Substitutions in a nanobody against a bacterial sulfotransferase

The target was a sulfotransferase family protein from a Gammaproteobacteria bacterium.

Target sequence: MVQHPTRIFLLSHMRAYSSLIGHILGSHPEIDGYYEMHISYQNNRDLIKQETVYSQQESFKSGSHFLFDKLLHNKYKLNLQQLELKQPRILVTLRSPEKTIKSIIHLFQKKEQQRLYANPQEATKYYIQRLQQLSEFCQINSQLYYYFDAELIRSNSTAMLATLTQWLQLESPLNDQYQLFSKTGKSGAGDSSKSIQRGKIVTSTNSYSNIEISDELLESAEQAYRKFRSIMIEQSIEERSVN

Starting nanobody, numbered sequentially along the chain: QVQLVESGGGLVQAGGSLRLSCAVSGRTVSDYVLGWFRQAPGKEREFVATITGKNGKTLYADSVKGRFTISRDTAKNMVFLQMNSLKIEDTALYYCAVGDPGSWNYRDPNSADNYWGQGTQVTVSS

The predicted pose of the binder on its target:
């Protein structure tokens, strides 16, 4: 039994299927955690904070030895050099810009407060700045993380889950069906959409055709995506990408 | 069953060159991460260079970048370290290592489940 679990960190941006990924991982008997805890990891006290925050919401599984978190915003830092982590598992994933930015705008248009990212310019700026910081993280931590295109979780789920099982060195396979937890679907804990409530990977589509982004904003996001994704792939220990 | 046998160490003058070799058995190098580490007397083992077996990606410690080149021969199941422009501070026992990509951590090599060779001595004289 591990008193201090090995950490799994998913580094990404909003609307990159991170709630789906987190639920699949957190349903595995070896893994605790499924949601965004909103913690910066700058020293070992922050690892203890993570355990405390998680235990306030969930019980640790008797057979687990991994504790998961995801970081989606530049506000929350991960400084691996300042942490005493035994063999951390670092996953970095991106989703392509147009669908991501439209999804962000759509999500925030429905809010009564905190509507900054309903503005296309602000959503695009978030996306670009997040990718820039992720790229910097990857250059500093070369060959200490795995990269995958987030789209693969849905478009090639069987193969991608088998790859994640191997990368994380899990003793049993990841399952495309997942549990619902106390924070599943709640505001501020990740994905609040109805699709996460289904408990499985689904092929349903969501149209954002009524959300418009100027060609100028979209081109700037595409340029950033191509540049920073190339760096993240190059610096990864292994990667899976579309084409 | 897993064995790593280093060779090619020796005495060399500063500014000179050496090539280290590591023969790996019991693991197919194309499926693993391979690296060179070194330990000087009274110091901890430190990272020198690593190469991923699958796609050949390389990484070097700042102290050796531009002077050392890691490579592998997947057909012969070997890894190499070409050391040029050697300095006195490069004097150390050089170890070859092989490890699973999922648990590889060059910043804390003693905490990883790596397989190690016995090492080959490199001594750089002035």
């Amino acid at each position: 039994m591990v008193q201090h679990p090995t950490r799994i960190f998913l580094l990404s941006h909003m609307r990159a299927y991170s709630s789906l990924i987190g639920h699949i991982l957190g349903s595995h008997p070896e893994i605790d955690g499924y949601y965004e805890m909103h913690i910066s990891y700058q020293n070992n006290r922050d690892l203890i904070k993570q355990e405390t925050v998680y235990s306030q919401q969930e019980s640790f599984k008797s057979g687990s030895h991994f504790l998961f978190d995801k970081l989606l915003h530049n506000k929350y830092k991960l400084n691996l050099q300042q942490l005493e982590l035994k063999q951390p598992r670092i996953l970095v994933t991106l989703r392509s810009p147009e669908k991501t930015i439209k999804s962000i705008i759509h999500l925030f248009q429905k809010k009564e407060q905190q509507r900054l990212y309903a503005n296309p310019q602000e959503a695009t700026k978030y996306y670009i700045q997040r990718l820039q910081q992720l790229s910097e993280f990857c250059q500093i931590n070369s060959q200490l993380y795995y990269y995958f295109d987030a789209e693969l979780i849905r478009s090639n789920s069987t193969a991608m889950l088998a790859t994640l099982t191997q990368w994380l060195q899990l003793e049993s396979p990841l399952n495309d069906q997942y549990q619902l937890f106390s924070k599943t679907g709640k505001s501020g804990a990740g994905d609040s959409s109805k699709s996460i409530q289904r408990g499985k990977i689904v092929t349903s589509t969501n149209s954002y055709s009524n959300i418009e982004i100027s060609d100028e904003l979209l081109e700037s996001a595409e340029q950033a995506y191509r540049k920073f994704r190339s760096i993240m792939i190059e610096q990864s220990i292994e990667e899976r990408s579309v084409n | 069953q897993v064995q790593l046998v280093e060779s090619g160490g020796g005495l060399v003058q500063a500014g000179g060159s050496l090539r280290l070799s590591c023969a790996v058995s019991g693991r197919t190098v194309s499926d693993y991460v391979l690296g060179w580490f070194r330990q000087a007397p009274g110091k901890e083992r430190e990272f020198v260079a690593t190469i991923t077996g699958k796609n050949g990606k390389t990484l070097y410690a700042d102290s050796v970048k531009g002077r050392f080149t890691i490579s592998r021969d997947t057909a012969k199941n070997m890894v190499f370290l070409q050391m040029n422009s050697l300095k006195i501070e490069d004097t150390a026992l050089y170890y070859c290592a092989v490890g699973d990509p999922g648990s590889w951590n060059y910043r804390d090599p003693n905490s990883a489940d790596n397989y190690w060779g016995q090492g080959t001595q490199v001594t750089v004289s002035s």

Every structure and outcome described here was computed, and none was measured in an experiment.

The first round put isoleucine in place of Lys57, in the nanobody's CDR2, and the variant was predicted to bind far worse. The lysine had formed a salt bridge with the target's Glu239 and hydrogen bonds to Ser236 and the backbones of Ile233 and Ser236, while its own backbone bonded to Gln143. The variant could not be placed reliably, probably because a hydrocarbon side chain cannot serve this polar site. The starting design remained the running best.

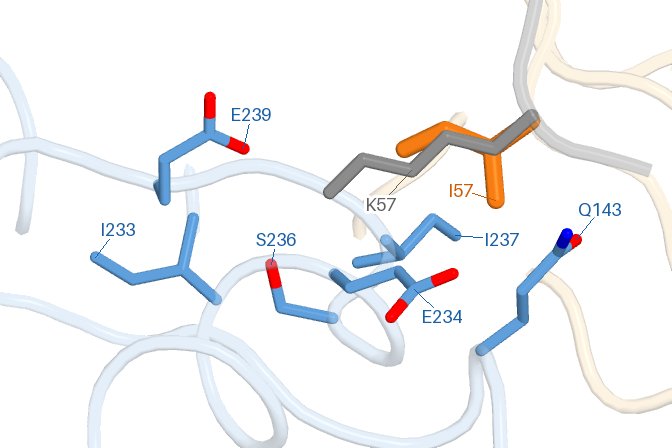
Isoleucine (new side chain, orange) in place of Lys57 (old, gray), laid onto the earlier pose near target residues (blue) including Ile233, Ser236 and Glu239. In every panel, a dashed line is a polar contact in that particular model; some don't hold up in repeat predictions, and the text doesn't count them.

With tyrosine in place of Ser111, in CDR3, predicted binding was about the same. The serine had only grazed the target's Lys86 and Gln87, whereas the ring packed against Gln87. Elsewhere the nanobody gained some packing but lost two backbone hydrogen bonds to the target's Gln143 and the contact with Ile237, so gains and losses may have cancelled. The tyrosine was not kept.

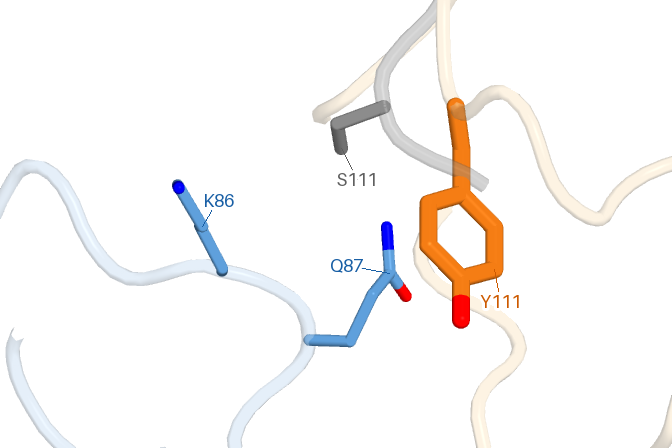
Tyrosine in place of Ser111, with the target's Lys86 and Gln87.

Alanine in place of Gly102, also in CDR3, had a positive predicted effect. Like the glycine, it made a backbone hydrogen bond to the target's Tyr146, and it added another to Arg89 and packed against Gln169, although the nanobody's Pro101 lost its own bond to Tyr146. The methyl group may have filled a small gap while restricting a flexible loop. This design became the running best.

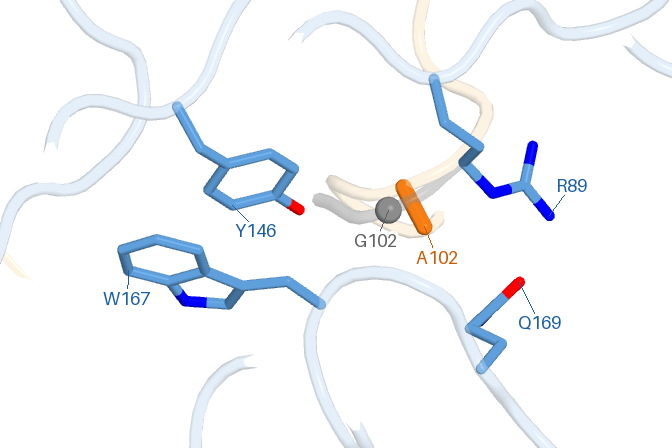
Alanine in place of Gly102, with the target's Arg89, Tyr146 and Gln169.

The next round placed isoleucine at Asn55 in CDR2, and the predicted effect was strongly negative. The asparagine had only brushed the target's Ile237, Glu238 and Glu239, and the isoleucine made no lasting contact. These contacts do not explain so large a loss. Asparagine can adopt turn conformations that isoleucine resists, so the shape of the loop may have suffered. Asn55 stayed.

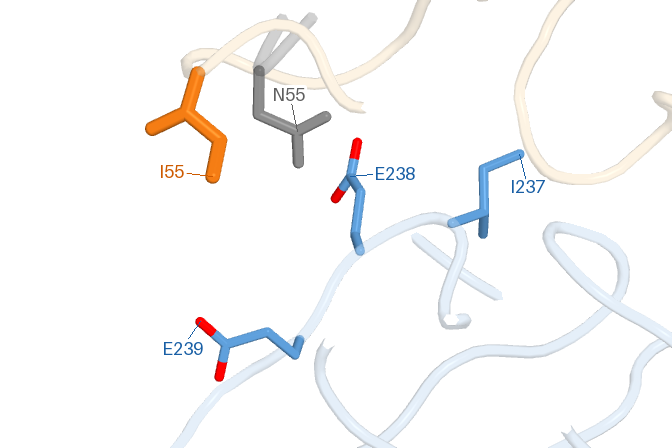
Isoleucine in place of Asn55, with the target's Ile237, Glu238 and Glu239.

A variant with methionine in place of Tyr106, in CDR3, was predicted to bind much worse. The tyrosine had packed against the target's Leu144 and hydrogen-bonded to the backbone of Ser142, both in a loop. With methionine, no dependable complex emerged. Hydrophobicity alone seemed insufficient without a flat ring or a hydrogen-bond donor, and the substitution was dropped.

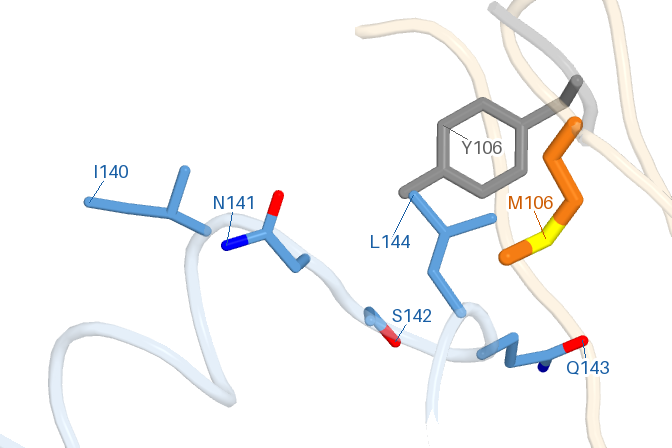
Methionine in place of Tyr106, laid onto the earlier pose near the target's Ser142 and Leu144.

Valine in place of Pro101, in CDR3, left predicted binding essentially unchanged. The proline had packed on the target's Ile237. Valine did so too, added packing on Tyr146 and Glu238, and made a backbone hydrogen bond to Tyr146, but the nanobody's Lys57 lost its salt bridge. A compact nonpolar side chain appeared to fit without offering a net advantage, and proline was retained.

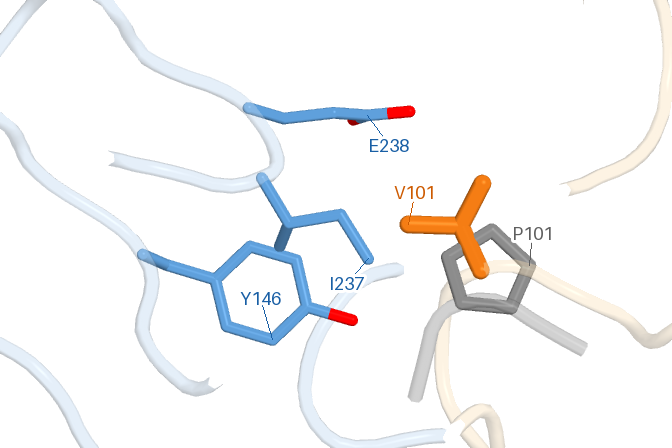
Valine in place of Pro101, with the target's Tyr146, Ile237 and Glu238.

For aspartate in place of Thr52, in CDR2, the predicted effect was large and negative. The threonine had made only faint contact with the target's Gln143 and Ile237, and the variant had no trustworthy pose. One possible cause was the cost of confining a negative charge beside a nonpolar residue and near the target's acidic Glu238 and Glu239. The running best did not change.

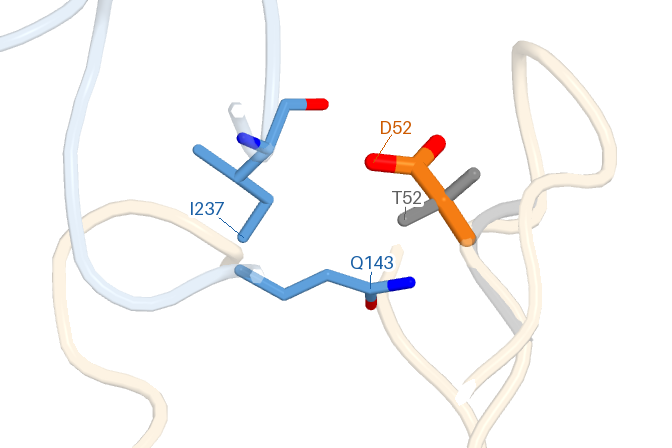
Aspartate in place of Thr52, laid onto the earlier pose near the target's Gln143 and Ile237.

Serine in place of Asp113, in CDR3, made little difference to predicted binding. The aspartate had packed against the target's Gln87 and hydrogen-bonded to it, while the serine had no consistent contact. That bond apparently contributed little, as is common where water can replace a polar partner. The serine was not adopted.

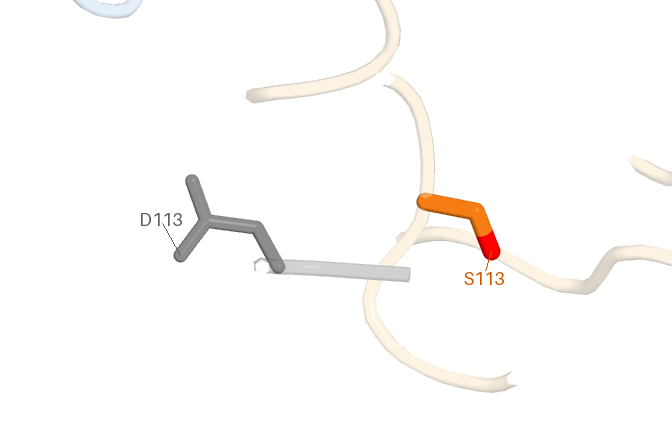
Serine in place of Asp113, with the old nanobody laid onto the new pose and no target residue close enough to draw.

The following round put methionine in place of Pro101, and the design was predicted to bind worse. Methionine kept the packing on the target's Ile237 and added packing on Glu238 and a backbone hydrogen bond to Tyr146. The contacts resembled those of valine and do not account for the decline, though a long, flexible side chain may have supported the loop less well than a compact one. Proline again stayed.

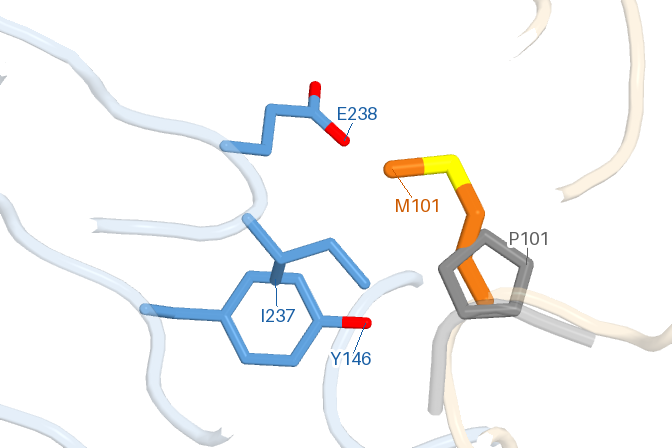
Methionine in place of Pro101, with the target's Tyr146, Ile237 and Glu238.

Lysine in place of Tyr106 had a strongly negative predicted effect. No reliable pose remained to show a replacement for the tyrosine's contacts with the target's Ser142 and Leu144. Lysine can donate hydrogen bonds, but it brings a charge and, like methionine, has no ring. The two results suggested a need for a broad, rigid surface here, and the lysine was discarded.

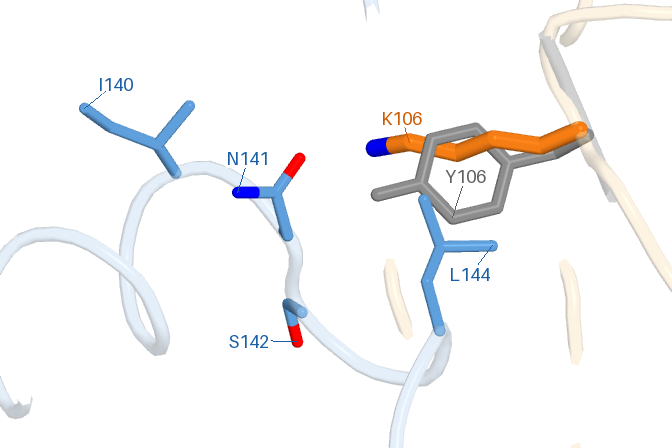
Lysine in place of Tyr106, laid onto the earlier pose near the target's Ser142 and Leu144.

With tyrosine in place of Arg107, in CDR3, the nanobody was predicted to bind far worse. The arginine had packed on the target's Gln81 and Leu144 and hydrogen-bonded to Asn141 and the backbone of Ile140. Tyrosine kept most of this and also reached Leu80, but the bond to Ile140 disappeared, as did the packing of the nanobody's Val33 on the target's Ile237. Arginine's several donors probably suited this meeting of helix and loop better than a single hydroxyl, and it was retained.

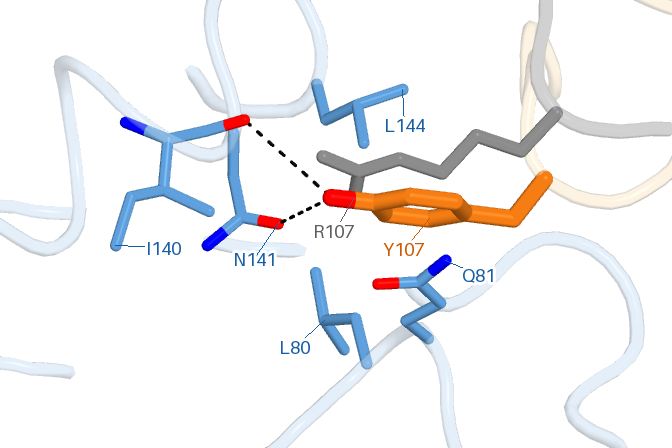
Tyrosine in place of Arg107, with the target's Leu80, Gln81, Ile140, Asn141 and Leu144.

Histidine in place of Lys57 was also predicted to bind much worse. The lysine's network with the target's Ile233, Ser236 and Glu239 gave way to an uncertain pose. Histidine is polar but shorter and mostly uncharged, so polarity alone did not seem to satisfy this site. The running best still carried only the Ala102 substitution.

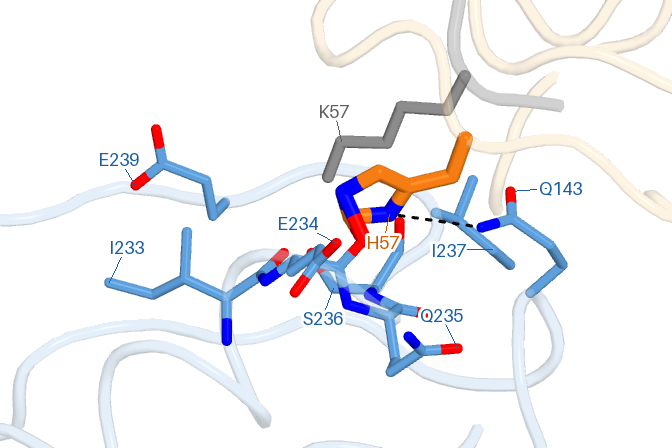
Histidine in place of Lys57, with target residues including Ile233, Ser236 and Glu239.

Arginine in place of Ser111 gave a design that was predicted to bind better. The serine had no persistent target contact in the running best, whereas arginine hydrogen-bonded to the backbone of the target's Lys86. Its length and terminal donors plausibly reached a partner that neither serine nor tyrosine had bonded to. The design with Ala102 and Arg111 became the running best.

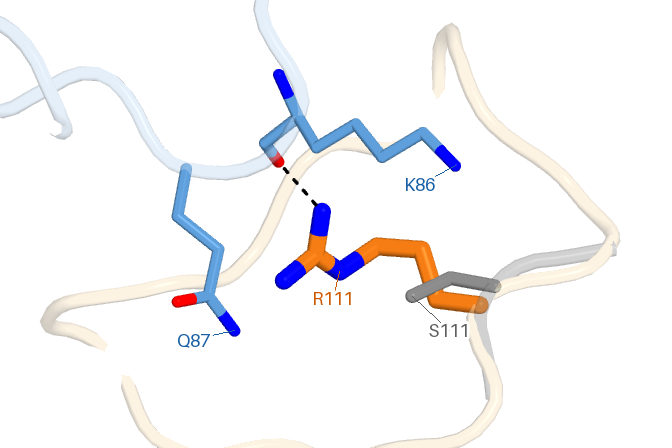
Arginine in place of Ser111, with the target's Lys86 and Gln87.

The predicted effect of threonine in place of Ser103, in CDR3, was negligible. Both side chains packed against the target's Gln87, and the neighboring Ala102 of the nanobody lost its backbone bond to the target's Arg89. The extra methyl group found no new partner, and serine stayed.

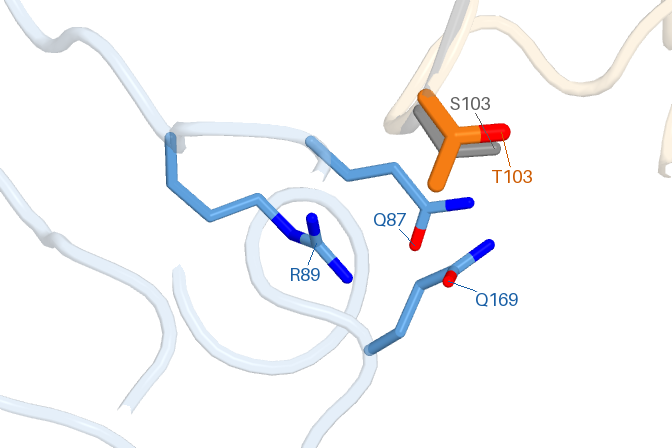
Threonine in place of Ser103, with the target's Gln87, Arg89 and Gln169.

For tryptophan in place of Tyr106, the predicted effect was positive. Tryptophan preserved the hydrogen bond to the backbone of the target's Ser142 and the packing on Leu144. Meanwhile the nanobody's Ala102 lost its bond to Arg89, and its Arg107 no longer packed on Leu144. No new contact explained the gain, but the larger ring may have covered the leucine more fully while still offering a donor. Trp106 joined Ala102 and Arg111 in the running best.

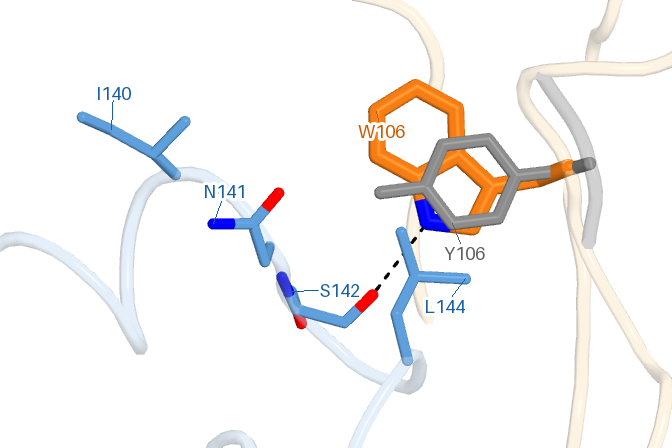
Tryptophan in place of Tyr106, with the target's Ile140, Asn141, Ser142 and Leu144.

Valine in place of Pro101, tried on this new background, was again predicted to bind about equally well. It packed on the target's Glu238 as well as Ile237 but lacked the backbone bond to Tyr146 that proline made in this design. The nanobody also lost the salt bridge from Lys54 to the target's Glu238 and the hydrogen bond from Asp100 to the target's Gln169. Added packing may have offset these losses, and proline was kept.

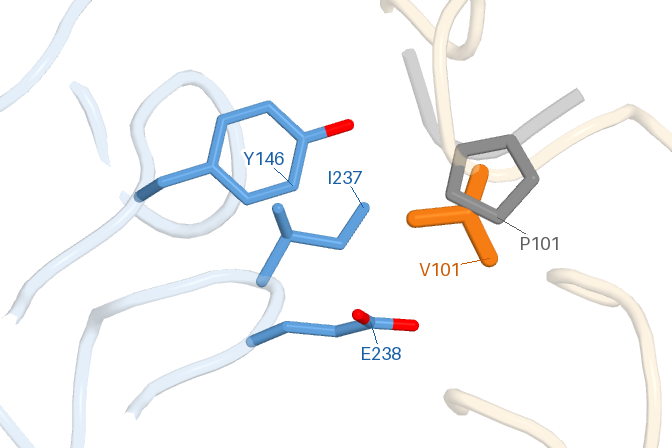
Valine in place of Pro101 in the Trp106 design, with the target's Tyr146, Ile237 and Glu238.

With arginine in place of Lys57, the design was predicted to bind far worse. Arginine kept the hydrogen bonds to the target's Ile233 and Ser236 and packed on Ile233, but lost the salt bridge with Glu239 and the backbone bond to Gln143. Each of those had been lost in an earlier round with little effect, so neither alone explains the decline. Taken with isoleucine and histidine, the result suggested that the site required lysine's reach and compact charged tip. The substitution was not kept.

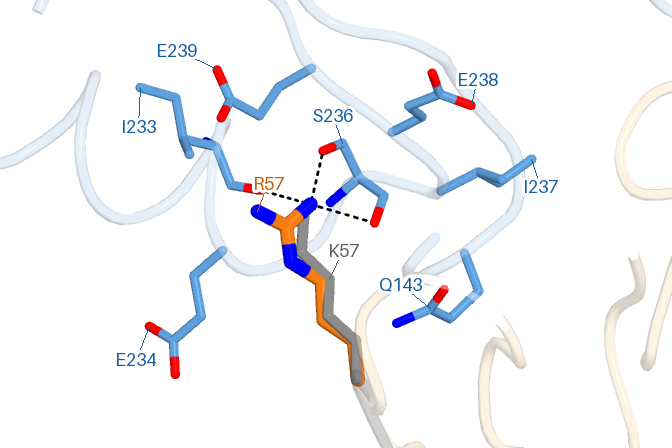
Arginine in place of Lys57, with target residues including Gln143, Ile233, Ser236 and Glu239.

The best design overall therefore carried Ala102, Trp106 and Arg111. It was predicted to bind far better than the starting nanobody, with moderate confidence in the modelled interface. In this complex Arg111 packed on the target's Gln87 instead of bonding to Lys86, so its exact role remained uncertain.

Final sequence: QVQLVESGGGLVQAGGSLRLSCAVSGRTVSDYVLGWFRQAPGKEREFVATITGKNGKTLYADSVKGRFTISRDTAKNMVFLQMNSLKIEDTALYYCAVGDPASWNWRDPNRADNYWGQGTQVTVSS

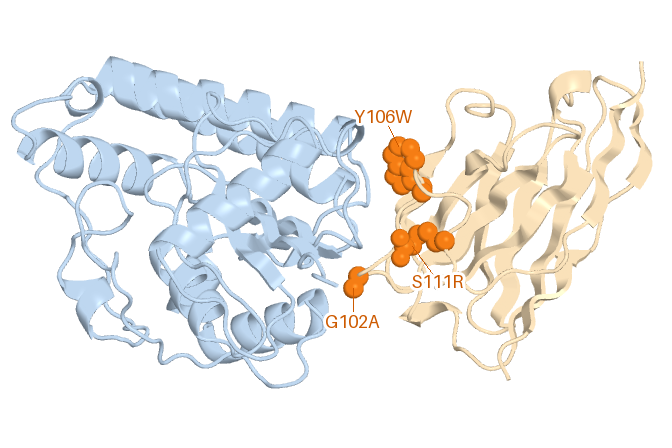
The whole final complex, with the target pale blue, the nanobody pale orange and the substituted side chains as orange spheres.

The predictions favored an interface carried by three nanobody positions: lysine at 57 facing the target's Ile233, Ser236 and Glu239, an aromatic hydrogen-bond donor at 106, preferably tryptophan, against Ser142 and Leu144, and arginine at 107 bonding to Ile140 and Asn141. Around these they favored alanine at 102 near the target's Tyr146 and Gln169, compact proline or valine at 101 on Ile237, and arginine at 111 near Lys86 and Gln87. Positions 103 and 113 tolerated the small polar replacements tried. The predictions disfavored every replacement tested for Lys57, even arginine, along with nonaromatic side chains at 106, tyrosine at 107 and methionine at 101. They also disfavored aspartate at 52 and isoleucine at 55, although the original residues there had hardly touched the target.